# Designing a minibinder against a bacterial UPF0102 protein

A tyrosine sits on a helix of the bacterial UPF0102 protein SY88_06555, offering a broad aromatic surface to a partner. This protein is our target, and the binder is a 65-residue miniprotein. All structures and binding outcomes here come from computation rather than experiment.

Target sequence: MTNKRQELGRKGEEIAASHLLKLGYRIIERNFRCRLGEIDMVAEEAGELVFVEVRTRSSHVFGLPEESVGWDKQARLRRLAQYYLISHRQSQCRCRFDVVSVTMDAQTGKKQVKVIKDAF

Starting binder: MDEASRRAVEIILDFLESGAPLDRESLEALAEEFRRQGFRARVYRNPSSSIYILFLPRVSPSAVN

The predicted pose of the binder on its target:
Amino acid sequence: MTNKRQELGRKGEEIAASHLLKLGYRIIERNFRCRLGEIDMVAEEAGELVFVEVRTRSSHVFGLPEESVGWDKQARLRRLAQYYLISHRQSQCRCRFDVVSVTMDAQTGKKQVKVIKDAF
Amino acid sequence: MDEASRRAVEIILDFLESGAPLDRESLEALAEEFRRQGFRARVYRNPSSSIYILFLPRVSPSAVN
Repeated sequence: MTNKRQELGRKGEEIAASHLLKLGYRIIERNFRCRLGEIDMVAEEAGELVFVEVRTRSSHVFGLPEESVGWDKQARLRRLAQYYLISHRQSQCRCRFDVVSVTMDAQTGKKQVKVIKDAF
Repeated sequence: MDEASRRAVEIILDFLESGAPLDRESLEALAEEFRRQGFRARVYRNPSSSIYILFLPRVSPSAVN
């Protein structure tokens, strides 16, 4: 059961990565981890360093997925981004946070991907 | 990772684990600590997310004073 949820998350991240590549993102790193937590993806797009949060849901009915990231997660991602910038000594200083919402419809097999740029 | 980067990581981890906020005043104080340790450090307001970011630009030969 936890195995299926972990697998759903990995599938969602792969779908998100493929979609972002098609949109012209350059993926720098996946699954960045430190003792403060993890960042799903770090990318570059339009001259900005992009910290990406992937939200994956399995939809059993129609409807719009929740695309918002809660305040606590936003705060954690901001701290992780600051750690990343220092630990990697990036040469550019402009960054943003994007959310990629992936919905997989188990009945039709269709996938829906939404990219919310500058989400927070 | 070189020694400077390892040292910078130690400094930022101590700050982040202390629970200090990422507001301008706290990050400027951190930037002063980085400068005392020999880094260049800048705090700027990131226009996209309305947050403050501490940045450690690399030193280039033309930028050395």

That tyrosine is Y83. The binder's first helix lies against it, while the binder's strands approach target C93 and C95. Mutations always refer to the binder, and each mutant is built on and compared with the baseline, the best design so far.

## 1. A8S and L16Q

A8S with L16Q is predicted to make a much looser binder than the baseline. No reliable pose emerges, so only the old contacts can guide us. A8 merely grazes target I86, whereas L16 nestles against target L36, R79 and Y83. A polar glutamine plausibly suits that greasy pocket poorly.

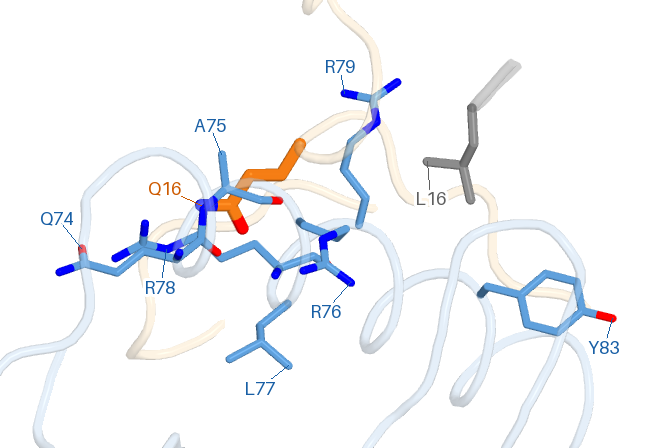
L16Q laid onto the baseline pose near target R79 and Y83, with the old side chain gray, the new one orange and target residues blue. Each close-up shows one of several predicted models, with close polar atoms joined by dashes; the text goes by what most predictions agree on, which may be fewer bonds.

## 2. A20G and N46R

Here's the deal with A20G plus N46R: predicted binding is far worse. Both positions keep their hydrogen bonds, to target R79 and C95 respectively, and R46 adds a salt bridge to target D118. However, binder V9 and I12 lose touch with target S87 and Y83, which may outweigh the gain.

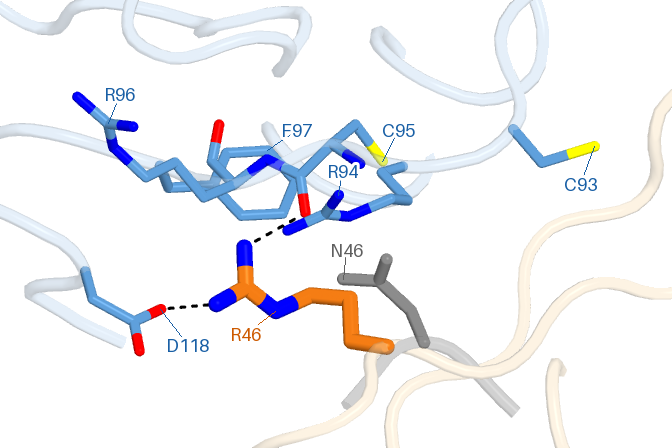
N46R beside target C95, R96 and D118.

## 3. L13I, E17R, L56G and P57I

The L13I, E17R, L56G and P57I mutant is predicted to show weaker binding than the baseline. Reversing the charge at position 17 removes the salt bridge to target R35, a plausible cost. I13 still touches target Y83, and I57 takes over the contact with target I86 that G56 gives up.

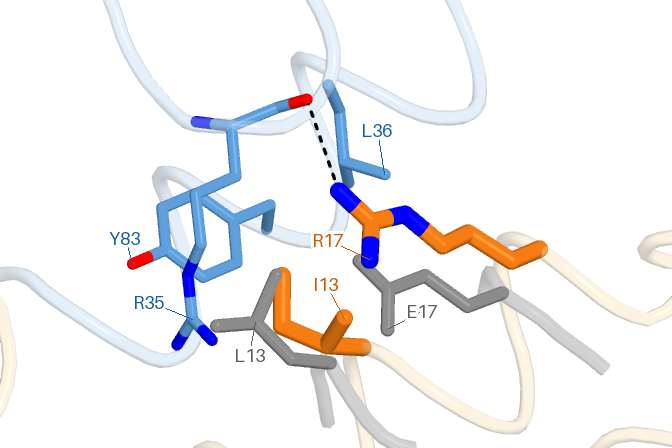
L13I and E17R with target R35, L36 and Y83.

## 4. N46F and P57A

N46F and P57A are expected to loosen binding greatly. The mutant has no dependable pose. Phenylalanine's side chain cannot reproduce the hydrogen bond from N46 to the backbone of target C95, and alanine lacks proline's stiffening effect on the loop. Either could contribute.

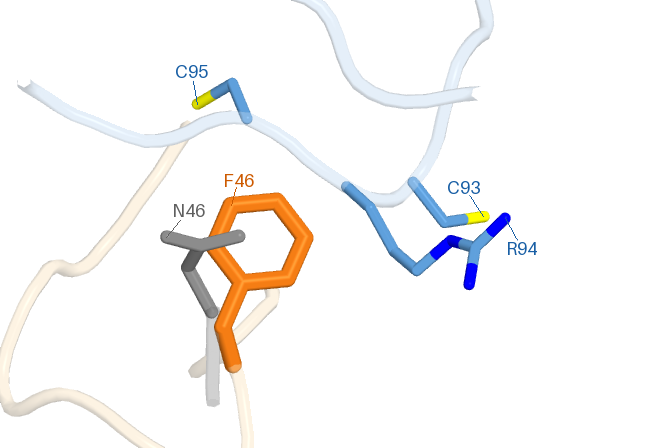
N46F near target C93, R94 and C95.

## 5. N46K and S49D

With N46K and S49D, predicted binding is about the same, so the baseline stands. K46 trades its contacts with target C95 for a salt bridge to target D118, and D49 loses serine's faint touch on target D118 and F120. The hydrogen bond to C95 therefore appears replaceable.

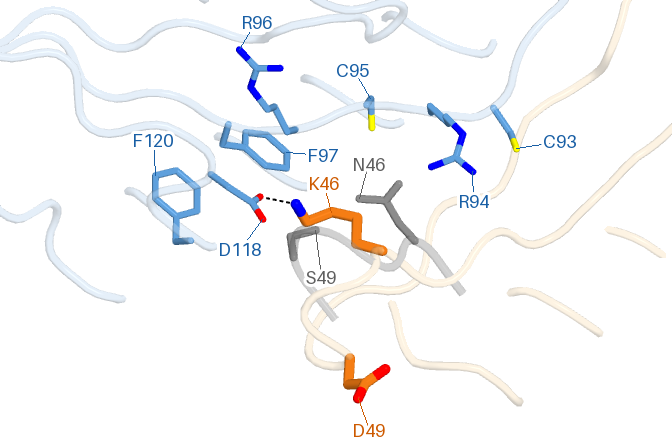
N46K and S49D near target C95, D118 and F120.

## 6. L16R, E17Q, I53Q and L54F

Expect L16R, E17Q, I53Q and L54F together to give much weaker binding. The pose is uncertain, but the chemistry suggests reasons. R16 would bring positive charge beside target R79, Q17 cannot form a salt bridge with target R35, and Q53 replaces a hydrophobic neighbor of target C95.

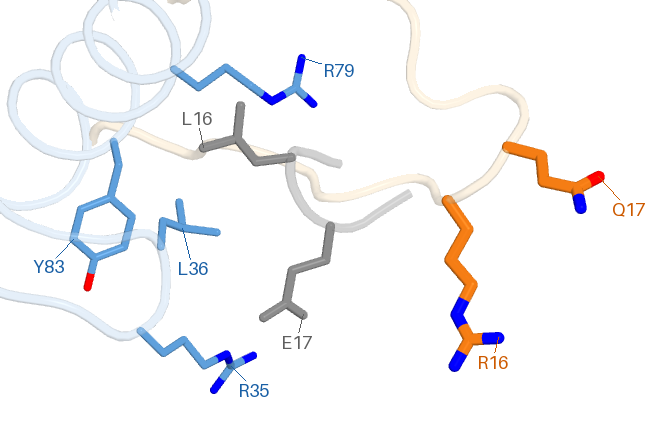
L16R and E17Q laid onto the baseline pose, with target R35, L36, R79 and Y83.

## 7. F15I and P47S

F15I with P47S is predicted to yield a far looser binder. F15 only brushes target R79, but P47 rests on target R94, and serine loses that contact. Binder V9 and I12 again part from target S87 and Y83. The mutations may disturb the binder's shape, though the contacts cannot establish this.

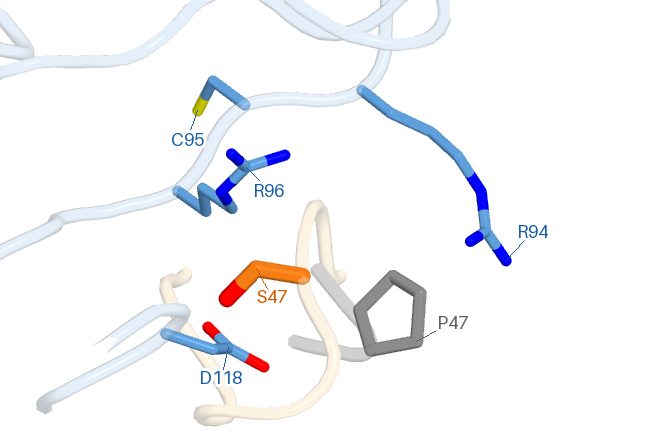
P47S near target R94 and D118.

## 8. E17G, A20G, F34Q and P57E

The story for E17G, A20G, F34Q and P57E is much worse predicted binding. No trustworthy pose is found. G17 cannot pair with target R35, two new glycines add flexibility, and Q34 replaces an aromatic residue in the second helix. The fold itself may suffer.

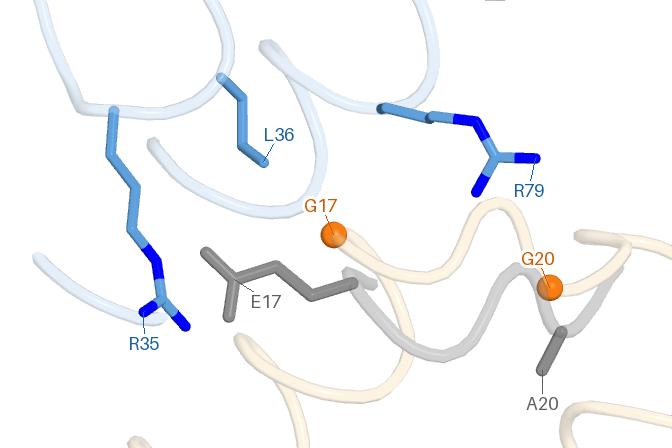
E17G and A20G near target R35, L36 and R79.

## 9. V9A and S48R

The V9A and S48R mutant is expected to bind on par with the baseline, which stays. Alanine still reaches target Y83 and S87. Binder S48 hydrogen-bonds to target E48, and arginine instead forms salt bridges with target E48 and D118. It also approaches the positive target R96, which may cancel the benefit.

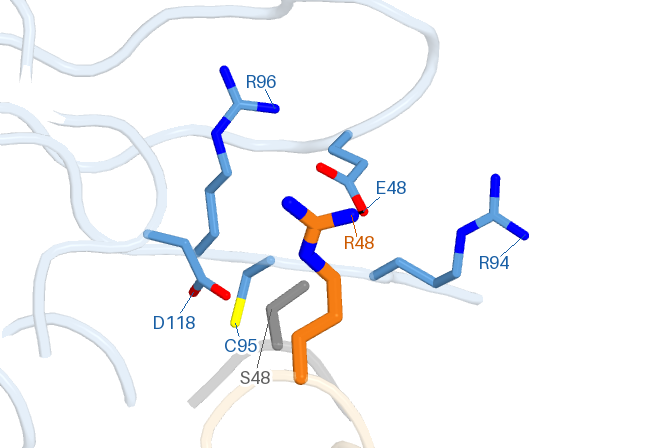
S48R among target E48, R96 and D118.

## 10. Y44W and S48K

Y44W with S48K is predicted to make a tighter binder. Where Y44 touches target C93, the larger tryptophan lies across target R94 and C95. K48 gives up the hydrogen bond to target E48 and settles against the acidic D118. Broader packing and complementary charge could both help. Both mutations join the baseline.

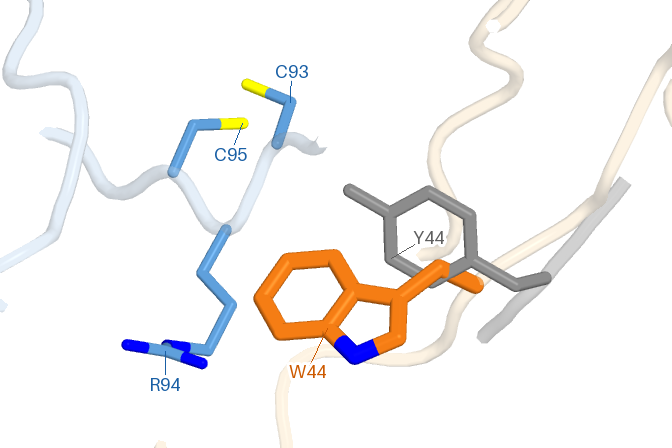
Y44W beside target C93, R94 and C95.

## 11. L22Y, W44A, L54Q and R58T

For L22Y, W44A, L54Q and R58T, the prediction is far worse binding. A44 and T58 lose their predecessors' contacts with target R94, C95 and R89, and the pose shifts. Y22 gains a hydrogen bond to target Q82, while position 54 switches from Q82 to Q92. New polar contacts apparently cannot repay the lost packing.

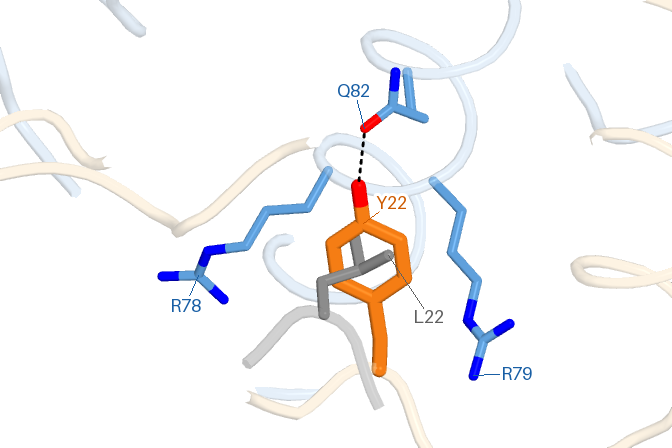
L22Y with target R78, R79 and Q82.

## 12. S49T, I51T, I53F and R58K

The S49T, I51T, I53F and R58K mutant is predicted to show stronger binding than the baseline. I53 touches only target C95, whereas phenylalanine spans L85, C95 and F97, a hydrophobic patch that suits its ring. T51 largely withdraws from the target, T49 leans on target D118 and F120, and K58 adds a backbone hydrogen bond with target Q90. The credit cannot be divided, and all four carry forward.

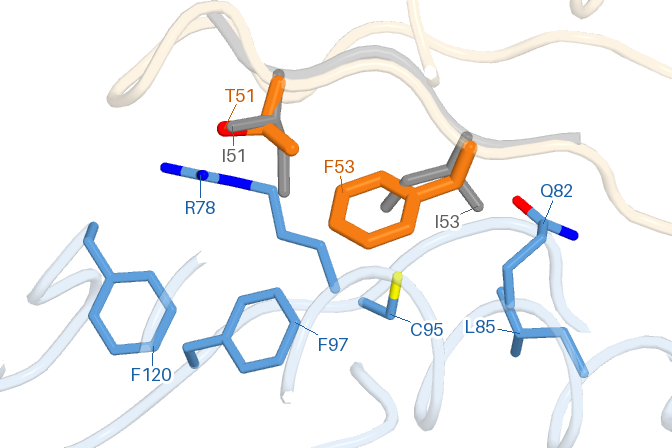
I53F and I51T near target R78, L85, C95 and F97.

## 13. A8V, L13N, F39T and F55L

A8V, L13N, F39T and F55L are expected to weaken the binder greatly. N13 and T39 barely reach target Y83 and R89, which the old side chains cover. L55 keeps target L85 and C93 but loses R94 and C95, and V8 adds little. Packing thins in several places at once, probably explaining the drop.

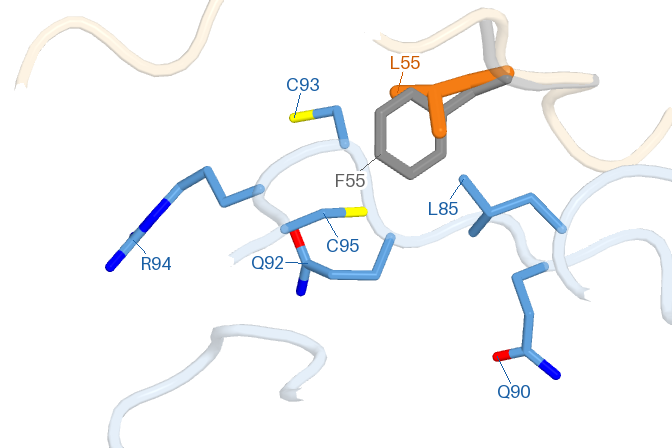
F55L near target L85, C93, R94 and C95.

## 14. N46Y and F55W

Here's how N46Y with F55W fares: predicted binding is much worse. Y46 hydrogen-bonds to target E48 and D118 but leaves C95. W55 bonds to the backbone of target Q90 and Q92, abandoning L85, R94 and C95. Binder W44 also loses C95, so the added bulk seems to displace useful packing.

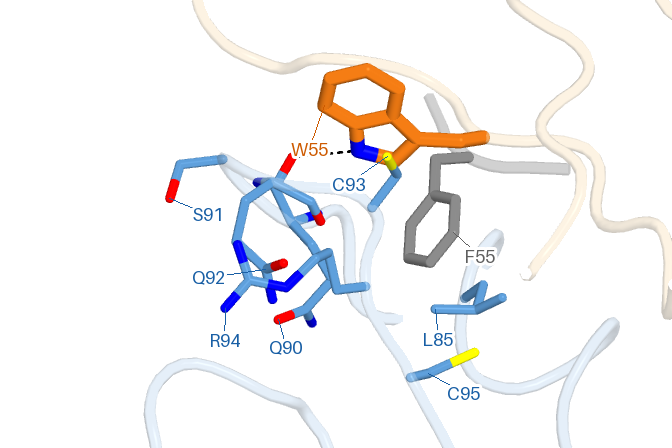
F55W near target L85, Q90, Q92 and C95.

## 15. L13W, L16H, F53L and L56D

Expect far weaker binding from L13W, L16H, F53L and L56D. W13 reaches more of the target, but H16 leaves target Y83, L53 leaves target L85, and D56 loses its packing and backbone bond with target R89. These losses likely outweigh histidine's extra hydrogen bond to target R79.

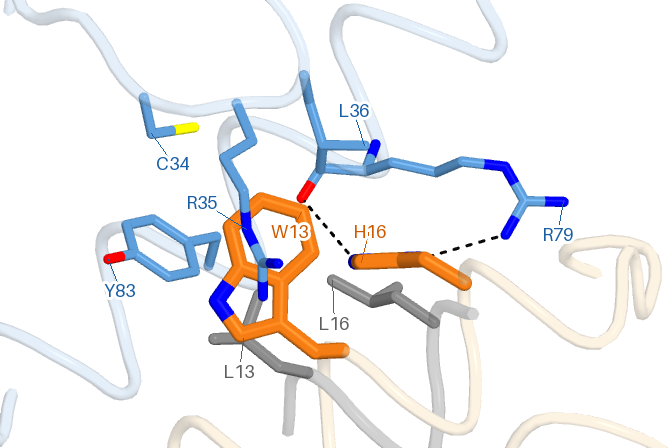
L16H and L13W with target R35, L36, R79 and Y83.

## 16. L16Y and F55L

L16Y with F55L is predicted to make a much looser binder. Y16 touches target L36 and R79 but no longer Y83, which binder I12 also loses. L55 only skims target S91 and C93. Both hydrophobic patches appear to suffer, so neither mutation can be singled out.

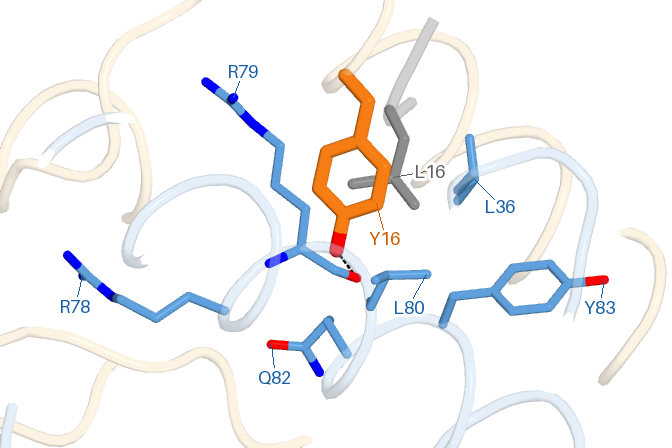
L16Y near target L36, R79 and Y83.

## What this target wants

The best design is mutant 12, carrying Y44W, S48K, S49T, I51T, I53F and R58K. It is predicted to bind far better than the starting design, with a confidently modelled interface.

Final binder: MDEASRRAVEIILDFLESGAPLDRESLEALAEEFRRQGFRARVWRNPKTSTYFLFLPKVSPSAVN

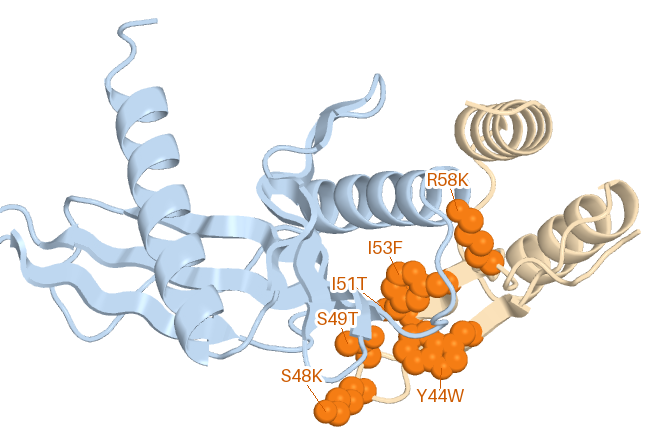
The final complex, with the target pale blue, the binder pale orange and side chains that differ from the start as orange spheres.

The predictions favor aliphatic side chains at binder positions 9, 12, 13 and 16 around target Y83, with E17 paired to target R35. Alanine seems tolerated at 9. Every mutant replacing L16 is predicted to bind far worse, though each carries other changes.

On the binder's strands, the predictions favor aromatics: W44 over target R94 and C95, F53 against L85, C95 and F97, and F55 across L85 and C93 to C95. Phenylalanine seems the right size at 55, since mutants with leucine or tryptophan there fare poorly.

At the edges, the favored design places binder N46, K48 and T49 near target D118, and F39, L56 and K58 against target R89. The predictions argue against aromatics at 46, against losing the acid at 17, and against trading hydrophobic packing for extra hydrogen bonds.